Interface mutations in a nanobody designed against a Mytilus sulfotransferase-like protein

A loop arginine, ringed by binder residues in the starting model, was the most distinctive feature of the site on the target, sialate:O-sulfotransferase 2-like from Mytilus (possibly a single domain of it). All structures and binding outcomes described here were computed, and none was measured.

Target sequence: MKNLIVLALCLVSVVYSNPYRNSGLYRGYVGCFVDDRNHLMLSHRKRVLHRNSLQKCKHHCRGFRYLGLQAGRWCLCGNRYYSRAYPQASELECKYRCPGEPNRMCGGAWRNSIYKV

Starting nanobody: QVQLVESVGGLVQPGDSLRLSCAASGPTFRILLMAWFRQVPGKEREFVSHIDSDGYTQYADSVEGRFTISRDSAKRTVYLQMNTLAPEDTAAYYCAALVVPPGSDPGSPADDSWGQGTLVTVSS

The predicted pose of the binder on its target:
Amino acid sequence: MKNLIVLALCLVSVVYSNPYRNSGLYRGYVGCFVDDRNHLMLSHRKRVLHRNSLQKCKHHCRGFRYLGLQAGRWCLCGNRYYSRAYPQASELECKYRCPGEPNRMCGGAWRNSIYKV
Amino acid sequence: QVQLVESVGGLVQPGDSLRLSCAASGPTFRILLMAWFRQVPGKEREFVSHIDSDGYTQYADSVEGRFTISRDSAKRTVYLQMNTLAPEDTAAYYCAALVVPPGSDPGSPADDSWGQGTLVTVSS
Repeated sequence: MKNLIVLALCLVSVVYSNPYRNSGLYRGYVGCFVDDRNHLMLSHRKRVLHRNSLQKCKHHCRGFRYLGLQAGRWCLCGNRYYSRAYPQASELECKYRCPGEPNRMCGGAWRNSIYKV
Repeated sequence: QVQLVESVGGLVQPGDSLRLSCAASGPTFRILLMAWFRQVPGKEREFVSHIDSDGYTQYADSVEGRFTISRDSAKRTVYLQMNTLAPEDTAAYYCAALVVPPGSDPGSPADDSWGQGTLVTVSS
């Protein structure tokens, strides 16, 4: 009798603890998350912002719960991040600097730096 | 070009502690973040811990509470203190960094640099 291992590929990501800091650069930061080119994690809005920064993306995403910074220039808005379908990634993968805020990381290629709005 | 050199690892017993270090050398670069990864043969490399230039740290769940990352910015060195080691911690440990060369454009991606790795063996 042959047992095939059926992998339920629910990638329960190792949750990288990222406690919200009360001040400074990481206020409201959730983490670095894998995005899916066919089904965006934060899909209500997607926009290139000139000299992208957290403040500009927060303004663009007013009325949503979350924003995502991606590949430097992209600002994404939505109300859910769901780590099972979009696993958390290492912060090394969110390696693009924000062009309007060079000390902040603005995600990476198909990687969202997620903040609360 | 930044060079990362890890300290020598070792063979230890379960429950022991070991401290790894990683020194960055090379031209004047701004280091945004330094990190440790590990790899068991036949498996994908996995995240262990990182520390950024503001001192913000993160840990993989499997090591949180047992491992501590720290840095000495004067020496451009990161440390990994590994306590309560278990056979599951046996791996090649790699130091990594995100660095910005002088004069790079704002918004460009940082460069990633990797050490050659150092073996830590926890006997069963």

Residues were numbered sequentially along each chain. The arginine, target R97, met the binder's CDR1 and CDR3 loops, while target Y26 met CDR2 and target L92 lay against CDR3 and the framework. Each step mutated the parent sequence, meaning the best binder so far, and was compared with it.

Step 1. L98D replaced a CDR3 leucine that rested against target L92 and K95. The mutation was predicted to impair binding, and no reliable pose emerged. A charged group probably suited the nonpolar surface of L92 poorly, even with a lysine nearby.

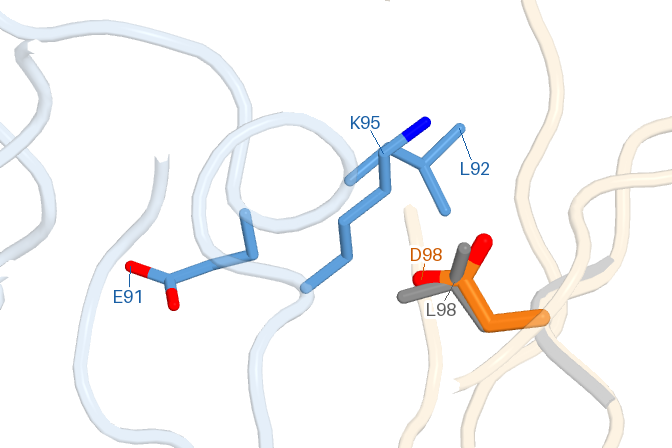
L98D is overlaid on the earlier pose near target E91, L92 and K95, with the old side chain gray, the new one orange and target residues blue. Dashes in these pictures mark polar contacts in a single prediction; the description keeps to bonds found in a majority of the models.

Step 2. T57Q changed a CDR2 residue with no steady contact, and P106F changed a CDR3 proline lying against target P102. Together they were predicted to impair binding. The variant could not be placed with confidence; losing the proline may have loosened CDR3, although neither mutation was tested alone.

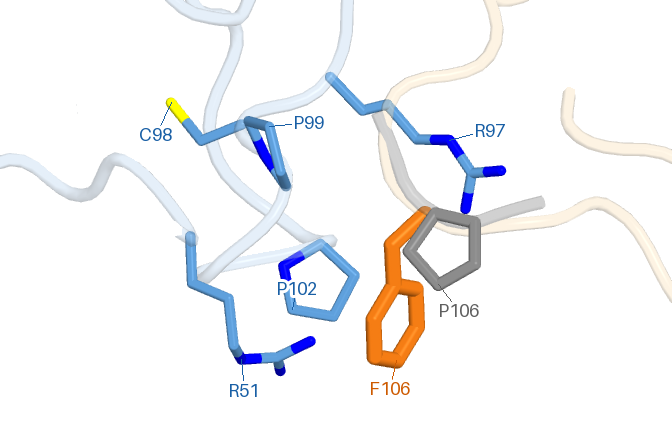
P106F is shown with target R97, P99 and P102.

Step 3. R30E reversed the charge of a CDR1 arginine that sat near target R97 and hydrogen-bonded to target N103. Impaired binding was predicted, with no dependable pose. Relieving the repulsion between the arginines apparently did not compensate for what R30 offered, perhaps its reach to N103.

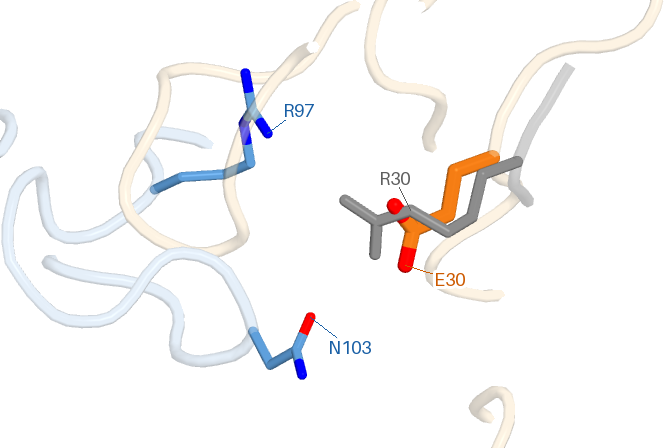
R30E is overlaid on the earlier pose beside target R97 and N103.

Step 4. P106E and G107Y altered neighboring CDR3 residues, the proline against target P102 and a glycine that grazed target Y96, R97 and P99. The pair was predicted to impair binding and left the pose uncertain. Proline and glycine both have unusual backbone preferences, so replacing them may have distorted the loop.

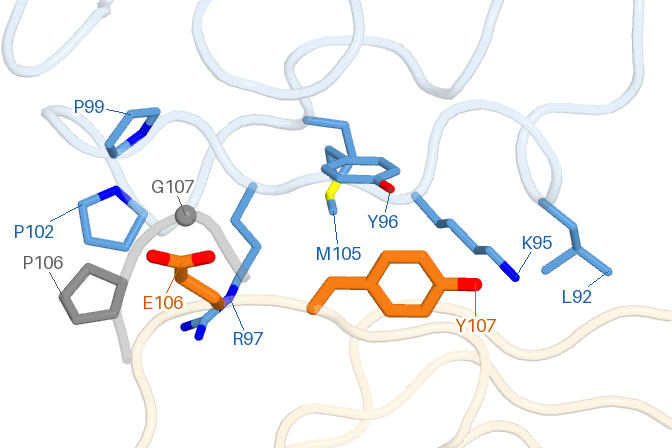
P106E and G107Y are overlaid on the earlier pose near target Y96, R97, P99 and P102.

Step 5. Y56L removed a CDR2 ring that lay against target R21 and Y26, while L98R and P106I replaced CDR3 residues touching target L92 and K95, and P102, respectively. This combination was predicted to impair binding. No clear pose identified the cause, though an arginine beside target K95 could have been repelled.

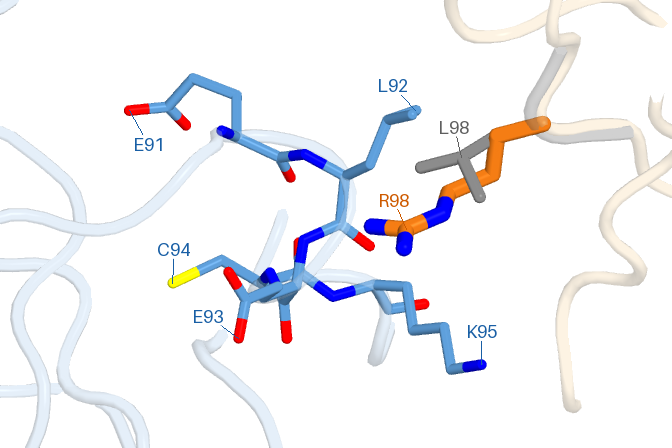
L98R is overlaid on the earlier pose near target E91, L92 and K95.

Step 6. Q58Y replaced a CDR2 glutamine that only brushed target Q88 and E91, and S108G replaced a CDR3 serine hydrogen-bonded to target R97. The pair was predicted to improve binding greatly and was carried forward. Y58 nestled against target N22, Y26, Y29 and E91, while G108 hydrogen-bonded to R97 through its backbone. Elsewhere, binder Y56 reached target S23, and binder R30 no longer lay close to R97. The ring probably filled an aromatic patch and the glycine may have let CDR3 settle closer, but their contributions were not separated.

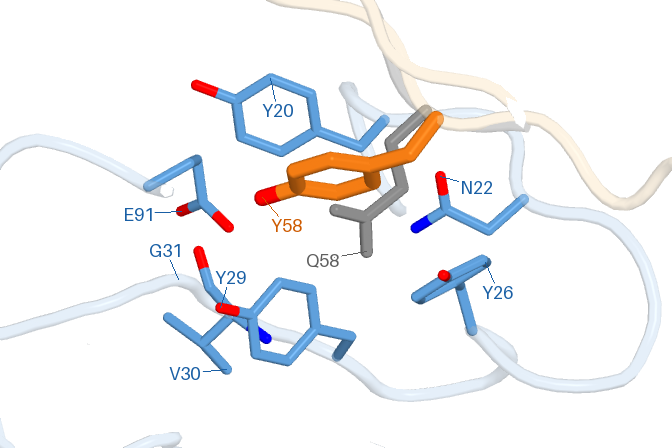
Q58Y is shown with target N22, Y26, Y29 and E91, with the old binder overlaid on the new pose.

Step 7. Y58R replaced the tyrosine on that aromatic patch. P106E and P109E replaced CDR3 prolines, the former bonded through its backbone to target R97 and the latter resting on target Y96. Binding was predicted to be severely impaired, and no credible pose remained. Loss of both ring packing and loop rigidity was a plausible cause.

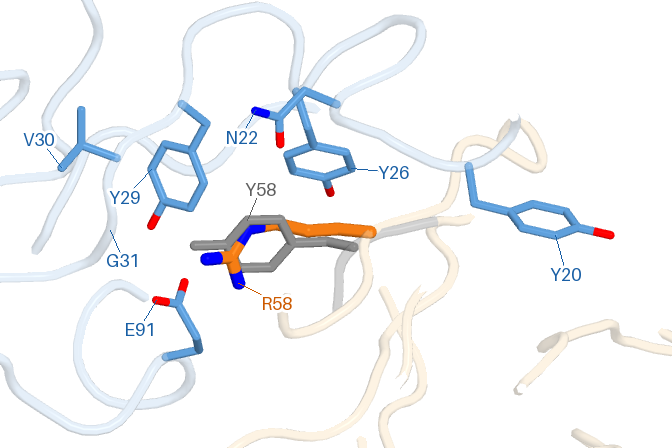
Y58R is shown with target N22, Y26, Y29 and E91.

Step 8. D54E lengthened a CDR2 side chain hydrogen-bonded to target N103. In CDR3, V100A and S104P changed residues that respectively leaned on and hydrogen-bonded to target R97. The set was predicted to impair binding sharply. Without a trustworthy pose, contacts could not explain the result.

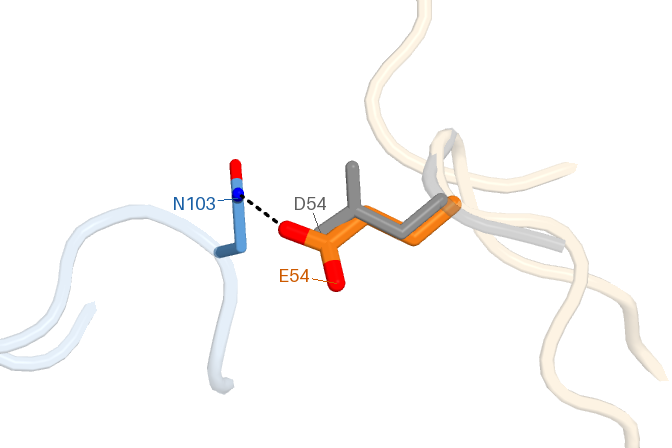
D54E is shown beside target N103.

Step 9. G108K and A110D put charges at CDR3 positions whose backbones paired with those of target R97 and K95, respectively. A large impairment of binding was predicted, with no settled pose. Bulkier side chains may have obstructed the close approach that backbone pairing requires.

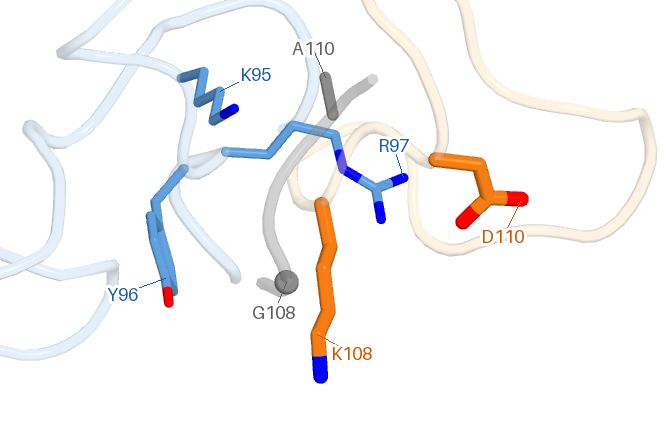
G108K and A110D are overlaid on the earlier pose near target K95, Y96 and R97.

Step 10. Y58L replaced the ring against target N22, Y26, Y29 and E91, and P106W replaced the proline bonded to target R97. These mutations were predicted to impair binding. L58 kept most of the patch, trading target E91 for Y20, and W106 lay against target R97 and P102 without the hydrogen bond. Binder Y59 and D61 gained backbone bonds to target R21 and P19, which apparently did not offset the losses.

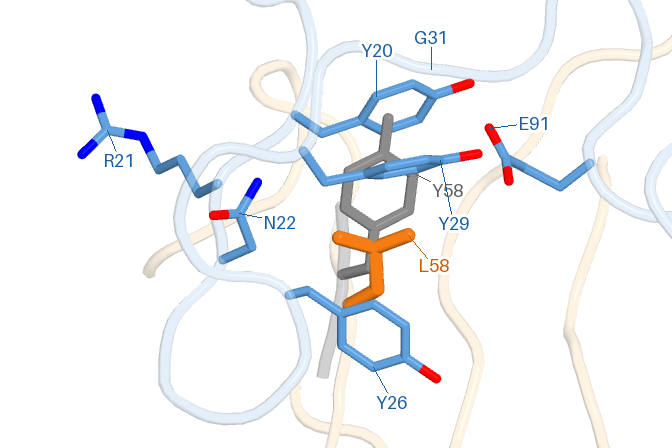
Y58L is shown with target Y20, N22, Y26 and Y29.

Step 11. D54N neutralized the CDR2 aspartate that hydrogen-bonded to target N103. It was predicted to improve binding and entered the parent sequence. N54 merely skimmed N103, so contacts did not explain the gain; a neutral amide may have been easier to shield from water.

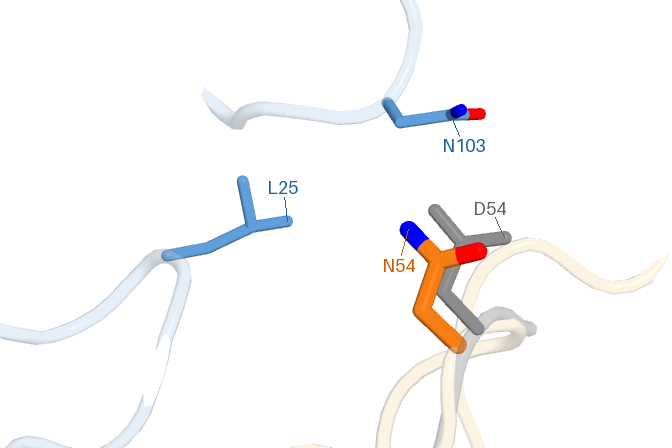
D54N is shown with target L25 and N103.

Step 12. D105T changed a CDR3 aspartate whose backbone hydrogen-bonded to target R97. The prediction was for impaired binding. T105 kept that bond, but binder G108 lost a backbone bond to R97, suggesting that the branched side chain had subtly reshaped the loop.

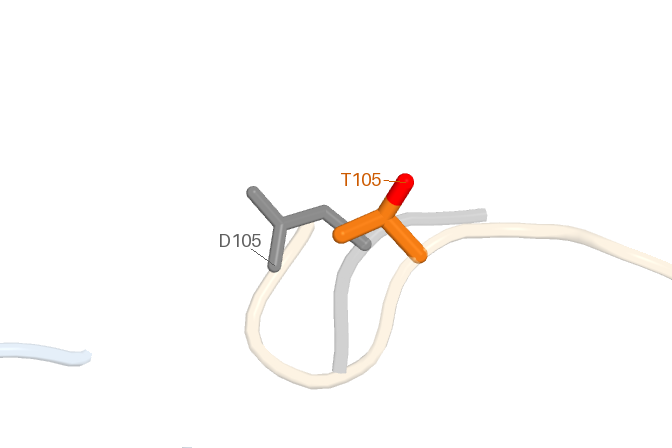
D105T is shown with no target residue near enough to draw.

Step 13. In CDR2, D52N altered an aspartate hydrogen-bonded to target Y26, and Y56W enlarged a ring then lying along target S23, G24, L25 and Y26. The pair was predicted to impair binding substantially. N52 made only glancing contacts, and W56 retained just G24 and L25. Both positions had loosened their hold on Y26, a likely reason for the decline.

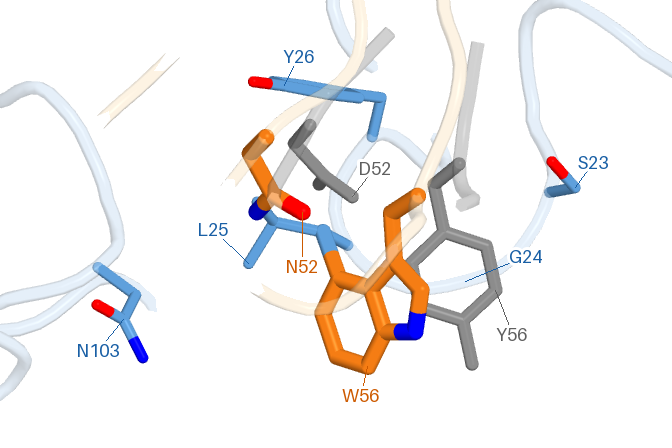
D52N and Y56W are shown with target S23, G24, L25 and Y26.

Step 14. L32F changed a CDR1 leucine against target R97. Y58R changed the tyrosine then contacting target Y29, E91 and the V30 backbone, and L98I changed the leucine against target L92, K95 and M105. They were predicted to impair binding heavily. The pose shifted, F32 lay on M105 instead of R97, and I98 lost M105. R58 formed a salt bridge with E91 but approached the positive target R21, which lost its own bridge to binder D61. The new ion pair was probably a poor substitute for aromatic packing, though no mutation was isolated.

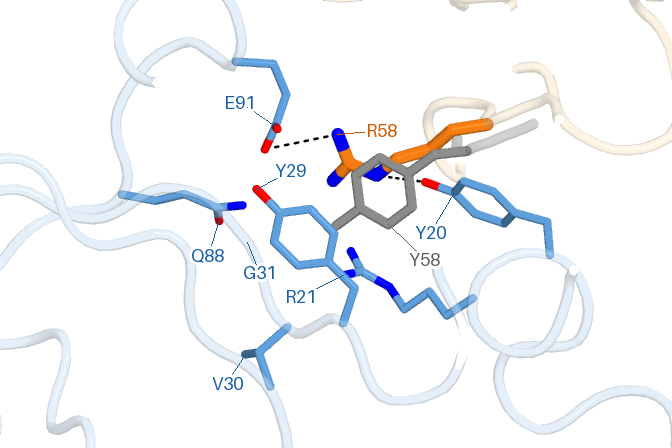
Y58R is shown with target R21, Y29, V30 and E91.

Step 15. D52T replaced the aspartate bonded to target Y26. In CDR3, G107S replaced a glycine in light contact around target Y96, and D112E lengthened an aspartate salt-bridged to target K95. The set was predicted to improve binding and was retained. T52 sat against Y26, S107 stayed peripheral, and E112 kept the bridge while reaching target L92. Binder P109 also gained contact with K95, whereas binder S104, D105 and G108 lost hydrogen bonds to target R97. Added packing may have outweighed those losses.

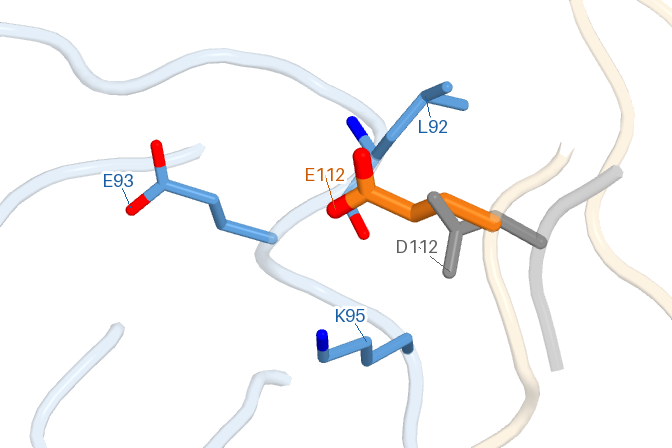
D112E is shown with target L92, E93 and K95.

Step 16. G103D added a charge at a CDR3 position lacking steady target contact. Predicted binding was essentially unchanged, and the parent sequence was kept. Binder V100 regained contact with target R97, but D103 found no lasting partner, probably remaining in solvent.

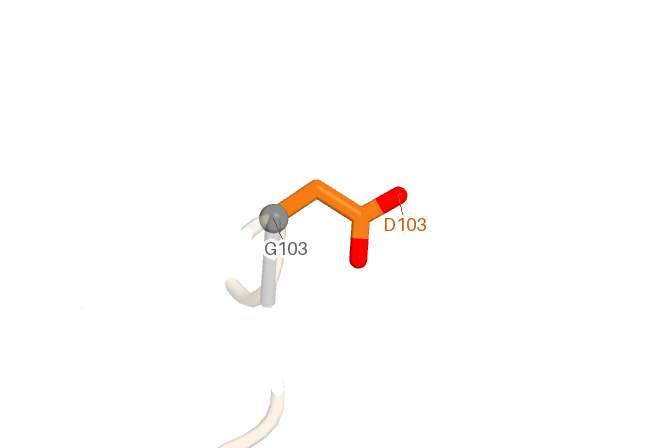
G103D is shown with no target residue close enough to draw.

Step 17. A96I enlarged a CDR3 alanine that grazed target L92, and G108P replaced the glycine then brushing target K95 and Y96. These were predicted to impair binding markedly, and no reliable pose was found. Proline may have forced an unsuitable backbone shape, or isoleucine may have crowded L92.

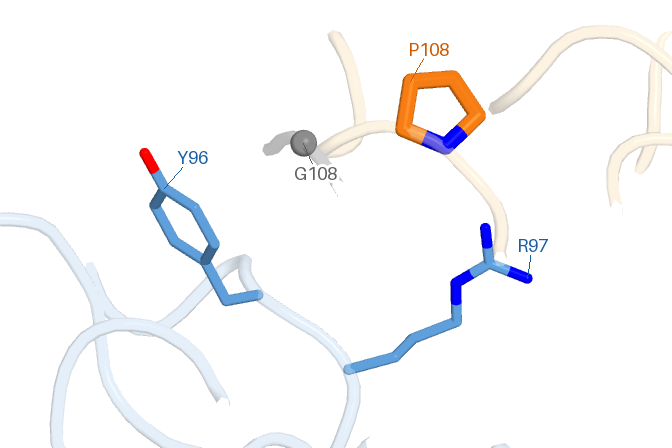
G108P is overlaid on the earlier pose near target Y96 and R97.

The best design carried D52T, D54N, Q58Y, G107S, S108G and D112E. It was predicted to bind far better than the starting nanobody, with moderate confidence in the modelled interface.

Final nanobody: QVQLVESVGGLVQPGDSLRLSCAASGPTFRILLMAWFRQVPGKEREFVSHITSNGYTYYADSVEGRFTISRDSAKRTVYLQMNTLAPEDTAAYYCAALVVPPGSDPSGPADESWGQGTLVTVSS

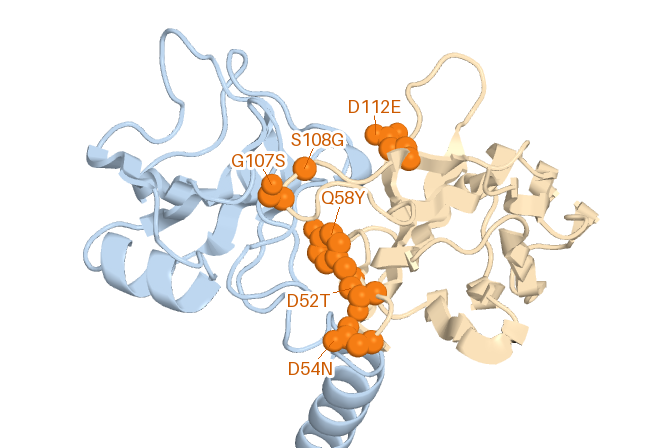
The final complex is shown with the target pale blue, the binder pale orange and the side chains that differ from the start as orange spheres.

Overall, the predictions favored packing on the target's aromatic patch and around its L92. Near target Y26 and Y29, they favored tyrosines at binder positions 56 and 58, threonine at 52 and neutral asparagine at 54. Around target L92 and K95, the favored design offered nonpolar L98, framework rings F37 and W114, and a glutamate at 112 long enough to combine packing with a salt bridge. Along target K95 to R97, the models favored a CDR3 with prolines at 106 and 109, glycine at 108 and alanine at 110, with 106 and 110 bonding through the backbone. They disfavored charge at 58 or 98, bulk at 108 or 110, loss of those prolines, and the mutations R30E and D105T. Most of these preferences came from combined mutations and were less certain than those isolated at positions 30, 54, 98 and 105.